User: A tyrosine, flanked by other aromatic side chains, sits at the centre of the site on this target, gluconate 2-dehydrogenase subunit 3 from Pseudomonadota. The binder is an 82-residue minibinder.

Target sequence: MNGINAYKDPKLPPPIEVADGPEWVEALTILDRDVAHTLLAAARTLYPHDGLPERVYRRVILHFDRMASHSPAAAQSFAEFVDRADATMPLPFRELSESYRVAVLKEMETSAAFRLVQRSTVRFLYDDVEVWQAFGYEGASVHLGGYVARGFNDLDWLPEPPAGV

Starting binder: MSEEELEKKFKKNFEEFEKEFEKAEKRAEEISPEIGEVFKGFIGLVMAKIIKEFKVRKKLIKEAYEEYLKDEGIDLEEFLED

Backbone model:
Amino acid sequence: MNGINAYKDPKLPPPIEVADGPEWVEALTILDRDVAHTLLAAARTLYPHDGLPERVYRRVILHFDRMASHSPAAAQSFAEFVDRADATMPLPFRELSESYRVAVLKEMETSAAFRLVQRSTVRFLYDDVEVWQAFGYEGASVHLGGYVARGFNDLDWLPEPPAGV
Amino acid sequence: MSEEELEKKFKKNFEEFEKEFEKAEKRAEEISPEIGEVFKGFIGLVMAKIIKEFKVRKKLIKEAYEEYLKDEGIDLEEFLED
Repeated sequence: MNGINAYKDPKLPPPIEVADGPEWVEALTILDRDVAHTLLAAARTLYPHDGLPERVYRRVILHFDRMASHSPAAAQSFAEFVDRADATMPLPFRELSESYRVAVLKEMETSAAFRLVQRSTVRFLYDDVEVWQAFGYEGASVHLGGYVARGFNDLDWLPEPPAGV
Repeated sequence: MSEEELEKKFKKNFEEFEKEFEKAEKRAEEISPEIGEVFKGFIGLVMAKIIKEFKVRKKLIKEAYEEYLKDEGIDLEEFLED
């Protein structure tokens, strides 16, 4: 059984494979590795779940990398997010305690770079079958592929239309 | 697995899922109160997707989160028929 992907639908693209060890960064094509690690820490602070393996958050960052490969504006926003996150306090974001990380994110919350990261993390983290399985959902239906894609595209949860959502 | 056992398992899984989403909701409201409201709407749609893929009976769906989905403007019946 493919333990990462209990749900398969031929209409959906295959899920991004994520290495269990530190070599997961070898899958990055555009994002700098330090940028990716900081985005990973930010995603975990934005949407904390003690029961989720690091792998699902890494997959979110690999989705960010794919966005950046197709959109120079997205790549710039990810870099701007990290630059600001690392510059807000005397220590780099990844060296801050959780409470200081939250404080940094609160300082940034009205910026366009923050809004892209926040919105994209929600999209990629919670529409992930492995996340559903970690929360106890065990029975995936094979006939709902277009339904999953359609349901996510029907989500209009921001005043501005989300690109690609 | 009997129908009764499936319903008990679904209710347990749904309660665990709600607890985890409550953590994320609190953090979202702490960091950006305006976005916390939008997060609630998105989670409702994710829950509806999970329930339809799990093929849970309509009654159980109504008992578990009808009020939440209704407050968010989500038409559960239309969603489930897709």

How do they meet?

Model: Binder helices 1 and 2 lie across the site, with F21, F39, F42 and I43 around that tyrosine, the target's Y126. Every structure and binding outcome here is a prediction, with no experimental measurement behind it.

User: Is the N13L, R27D, F54K variant predicted to bind more tightly or loosely than the start?

Model: More loosely, with no reliable pose. Binder N13 originally hydrogen-bonds to the target's G136 backbone, R27 pairs with target E98, and F54 rests on target Y137. Leucine cannot make that side-chain bond, aspartate could repel E98, and lysine lacks the ring, so any edit might be responsible.

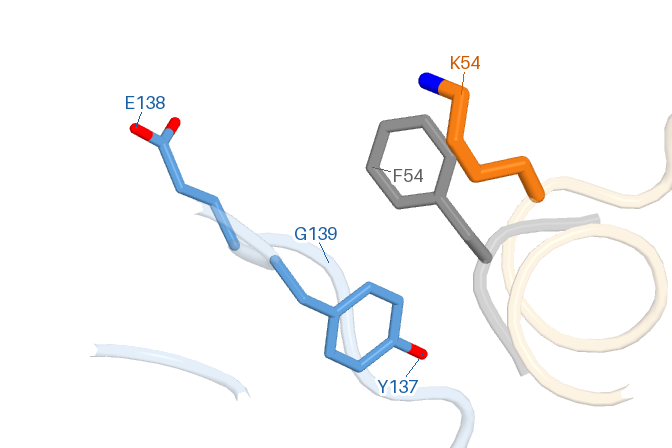
F54K on the earlier pose near target Y137, E138 and G139, with the old side chain gray, the new orange and target residues blue. Only one of the repeated predictions is pictured each time, with dashes for its possible hydrogen bonds; only those that persist from model to model count as bonds in the text.

User: Would dropping E30D, I31E, D82E mean missing a better binder?

Model: No, predicted binding declines and the pose is uncertain. Binder E30 touches target V102, while D82 only grazes target R150. I31 nestles among target L46, L105, K106 and F114, largely greasy surroundings that probably disfavor glutamate.

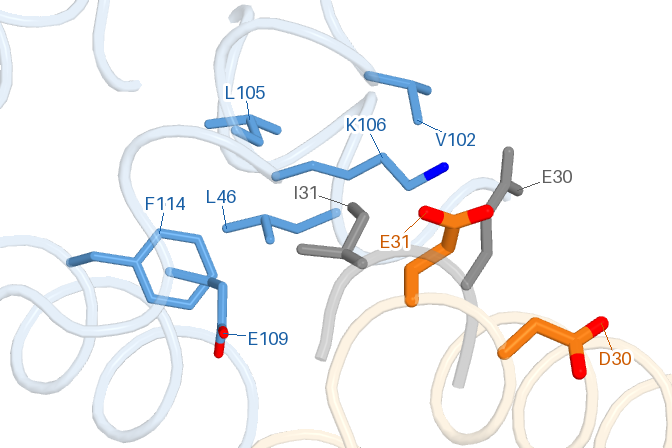
I31E and E30D on the earlier pose, near target L46, V102 and F114.

User: Which way does predicted binding move with R27I, I31V?

Model: Downward, without a dependable pose. Isoleucine cannot reproduce arginine's salt bridge to target E98 or its hydrogen bond to the target's T45 backbone. Valine also shortens position 31, so the effects are entangled.

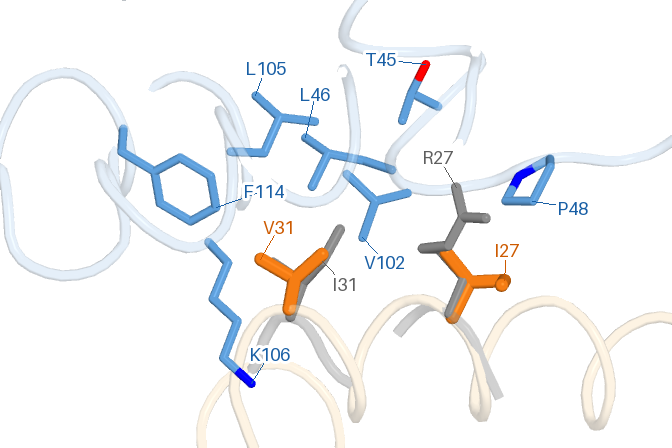
I31V and R27I beside target T45, L46 and F114.

User: Would you expect F17K, S32K, V38T to loosen the hold?

Model: Yes, the modelled hold loosens and the binder has no clear placement. F17K puts a charge where a ring meets target F135, and S32K replaces a compact hydrogen-bond partner for target E109. Binder V38 starts with only marginal contact.

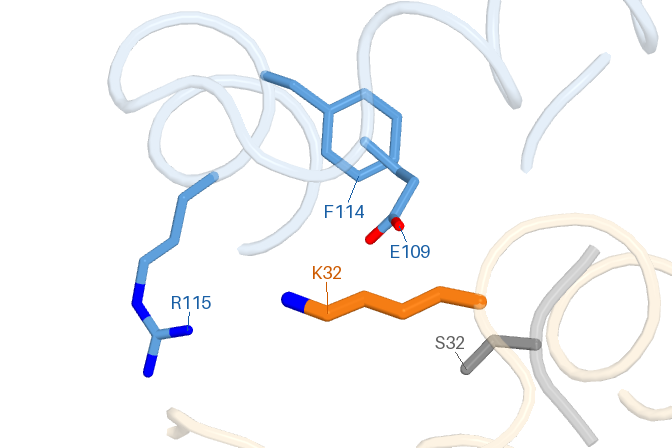
S32K near target E109, F114 and R115.

User: Is computed binding lower or higher after K9L, F21H?

Model: Lower, with no trustworthy pose. Leucine forfeits binder K9's salt bridge to target E138. Histidine is smaller and more polar than phenylalanine, and may fit less well against target Y126 and F135.

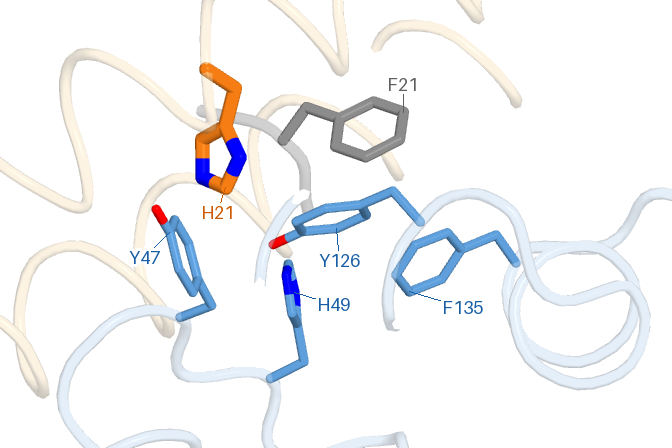
F21H on the earlier pose, near target Y126 and F135.

User: Is N13T, A24T, I31H a tighter or looser binder in the predictions?

Model: Looser, and its placement is unresolved. Threonine at 13 may not reach the target's G136 backbone. Binder A24 skims target Y47, H49 and Y126, where a branched residue could crowd, and histidine brings polarity to the greasy patch around position 31.

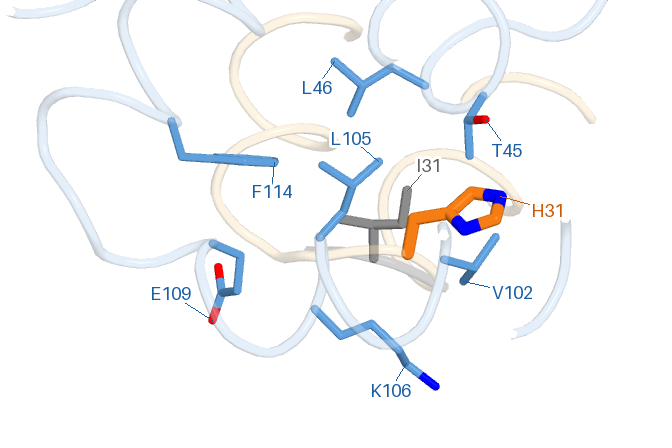
I31H on the earlier pose, near target L46, L105 and F114.

User: I'm tempted to drop R27K, I35L, F39I. Would I miss an improvement?

Model: No, expected binding falls and no convincing pose emerges. The start remains the best design so far. Lysine keeps the charge but may not span target T45 and E98 as arginine does. I35L reshapes the contact with target Q118, and F39I removes a ring from among target Y47, V122 and Y126.

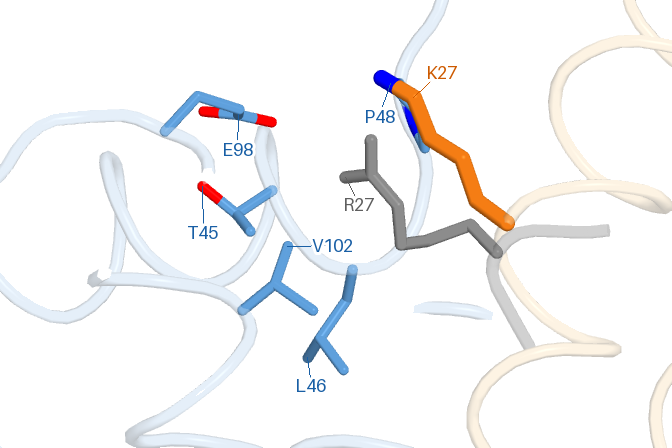
R27K on the earlier pose, near target T45 and E98.

User: What direction does predicted binding take with E16K?

Model: Upward, making this the best design so far. Glutamate only brushes target F135, whereas lysine lies against it, plausibly using its longer hydrocarbon stem. The pose also shifts, bringing binder F10, F14 and V38 onto target F152, W157 and R119, respectively, so the benefit may extend beyond one contact.

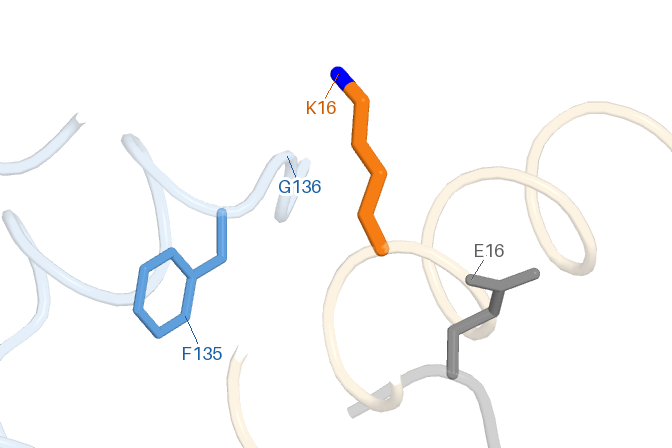
E16K near target F135 and G136, with the old binder laid onto the new pose.

User: With K16 in place, would you expect I31V, I51Y to loosen the hold?

Model: Yes, the predicted hold weakens. Binder V31 keeps isoleucine's partners and adds target F114, but Y51 loses the packing I51 has with target F152 and W157. The pose shifts and the new F10, F14 and V38 contacts vanish. The bulkier tyrosine seems the likelier cause.

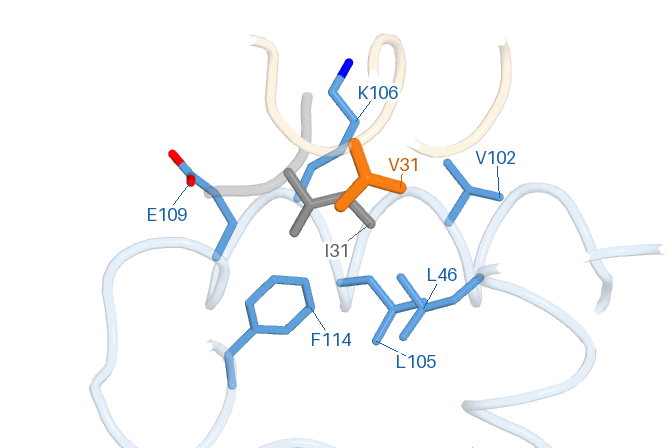
I31V among target L46, L105, K106 and F114.

User: Is modelled binding lower or higher after F17L, A24G?

Model: Higher, and both edits carry forward. Leucine meets the same target residues as phenylalanine, W132, F135 and Y137, so a ring appears unnecessary there. Glycine keeps alanine's glancing contacts and also grazes target L46. The pose is different, perhaps because smaller residues let helix 1 reseat, but neither edit is isolated.

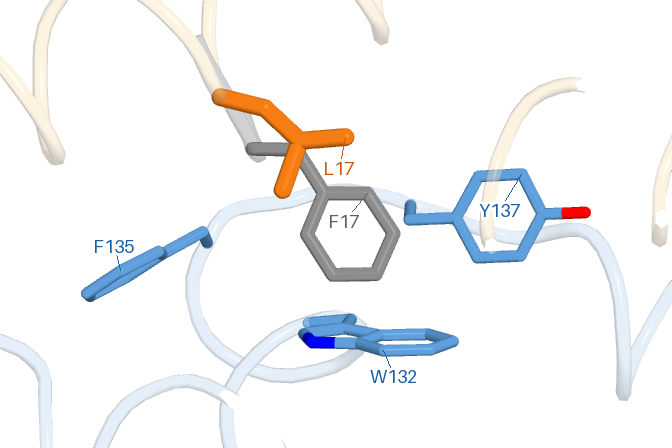
F17L against target W132, F135 and Y137.

User: Against the best design so far, is E30M, I31G predicted to be tighter or looser?

Model: Far looser, with no credible pose. Methionine cannot keep the salt bridge binder E30 now makes with target K106. Glycine strips away the side chain that fills the patch by target L46, L105 and F114, and may also destabilize the helix.

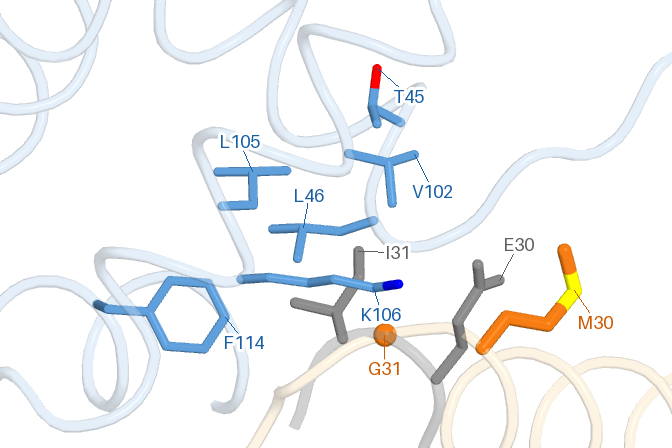
I31G and E30M on the earlier pose, near target L46, K106 and F114.

User: If I drop N13E, V38T, do I miss a better binder?

Model: Yes, it is predicted to bind better, so both edits stay. Binder position 13 trades its hydrogen bond to the target's G136 backbone for bonds to the E138 and G139 backbone. Backbone NH groups suit a carboxylate, which may offset E138's like charge. T38 sits more lightly on target R119 than valine does. As the pose shifts, binder I31 gains target E109 and I35 gains target F114, while E30 loses its salt bridge.

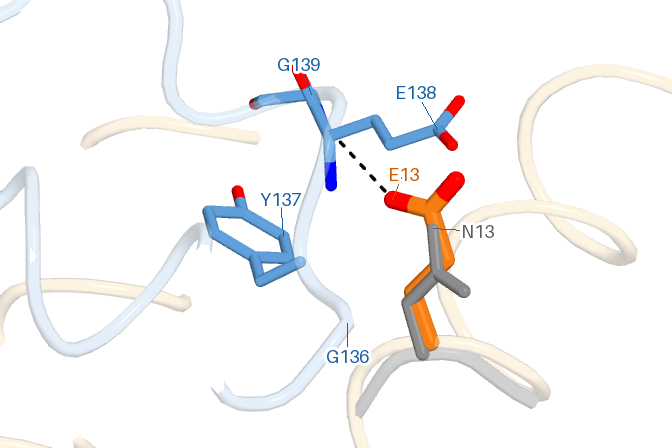
N13E near target G136, E138 and G139, with the old binder laid onto the new pose.

User: Which way does computed binding go with S2T, G41K, A64G?

Model: Upward, and all three carry forward. None of these positions touches the target steadily, before or after. The pose shifts and binder F42 gains target D127, but the contacts do not explain how these edits help.

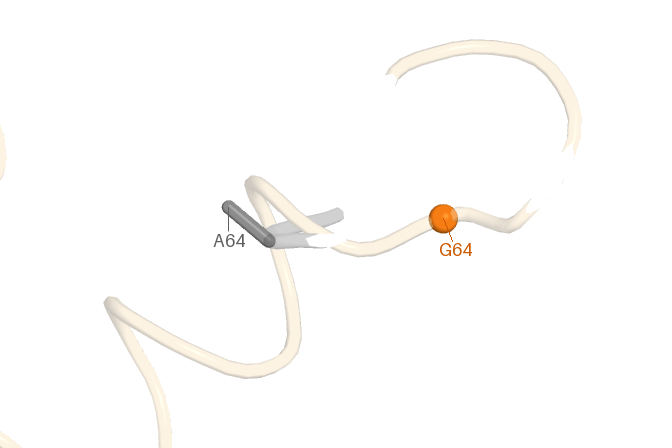
A64G with the old binder laid onto the new pose and no target residue close enough to draw.

User: Would you expect E30M, K49H to loosen the hold?

Model: Yes, the modelled hold loosens. Binder M30 settles on target V102, which glutamate only skims. H49 touches target Y147 and G151 but gives up lysine's salt bridge to target D127, a plausible cost. In the shifted pose, binder I31 also leaves target E109 and F114, and V46 leaves target Y126.

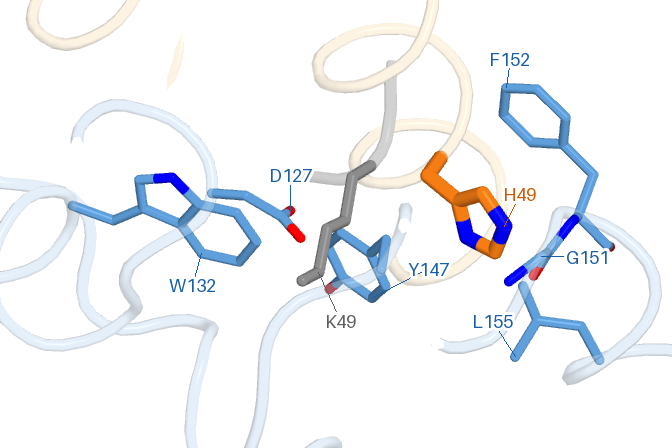
K49H near target D127, Y147 and G151.

User: Is predicted binding lower or higher after I35A, K62R, D71E?

Model: Essentially the same, so the best design so far stands. Binder A35 trades packing on target F114 and Q118 for a backbone hydrogen bond to Q118, while positions 62 and 71 remain without steady contact. The pose shifts: binder F42 loses target D127, but R27, I31 and T38 gain packing that may compensate.

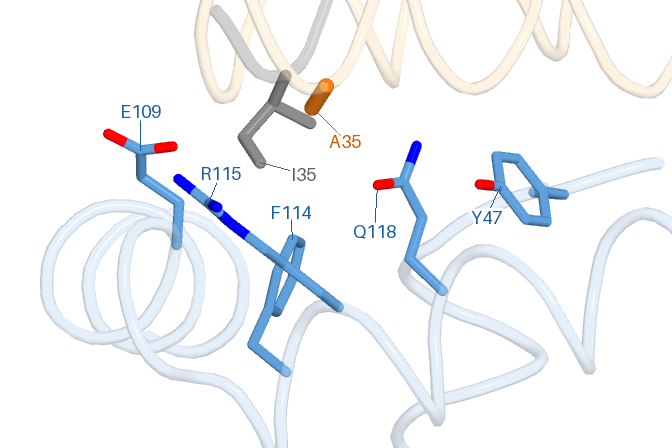
I35A near target F114 and Q118.

User: Is I35A, T38Q, D71E predicted to be tighter or looser?

Model: Neither; expected affinity is about level, and the edits are not kept. Binder A35 retains target Q118 but loses F114, the longer Q38 reaches further onto target R119, and E71 stays clear. With the pose shifting, binder E30 regains its salt bridge while I31 and V46 shed contacts, so gains and losses may cancel.

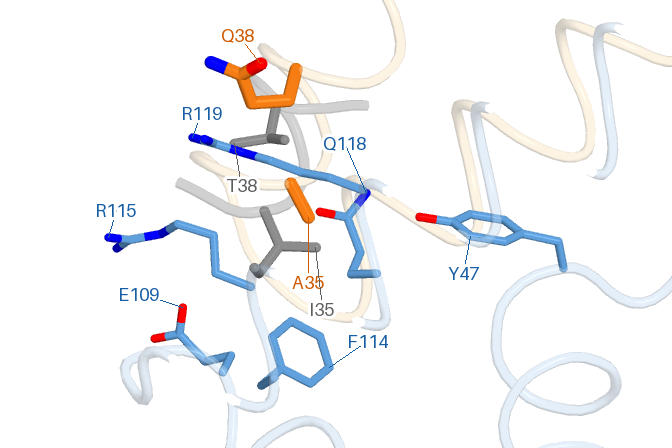
I35A and T38Q near target F114, Q118 and R119.

User: Which design comes out best, and what does this target want?

Model: The design carrying S2T, N13E, E16K, F17L, A24G, V38T, G41K and A64G is predicted to bind far better than the start, with a confidently modelled interface.

Final binder: MTEEELEKKFKKEFEKLEKEFEKGEKRAEEISPEIGETFKKFIGLVMAKIIKEFKVRKKLIKEGYEEYLKDEGIDLEEFLED

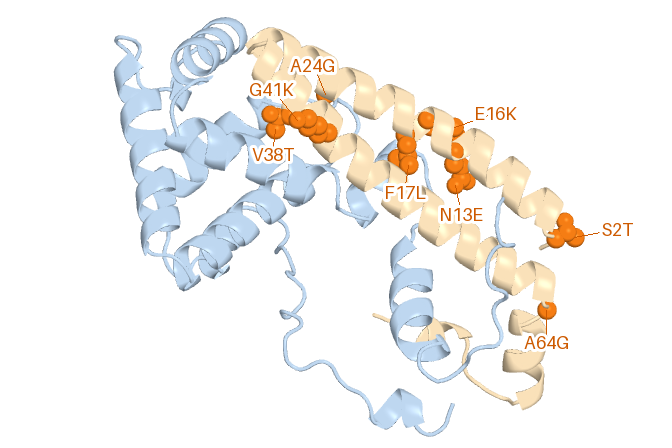
The final complex, with the target pale blue, the binder pale orange and side chains that differ from the start as orange spheres.

The predictions favor a hydrophobic centre: binder F21, F39, I43 and V46 around target Y126, F42 on target V122, and L17 and I50 against target W132 and Y137. They also favor a branched hydrophobic residue at binder position 31, near target F114, and a tiny one at 24, while 35 tolerates alanine.

Around that centre, they favor polar partners: binder R27 for target T45 and E98, K49 for target D127, S32 for target E109, and E13 for the target's E138 and G139 backbone. Lysine at binder position 16 is the only edit shown to help predicted binding on its own.

The changes to avoid are replacing binder R27 or K49, making 31 polar or glycine, putting a charge at 17, and swapping out the phenylalanines at 21 and 39. Each appears only alongside other edits, so these cautions are inferences.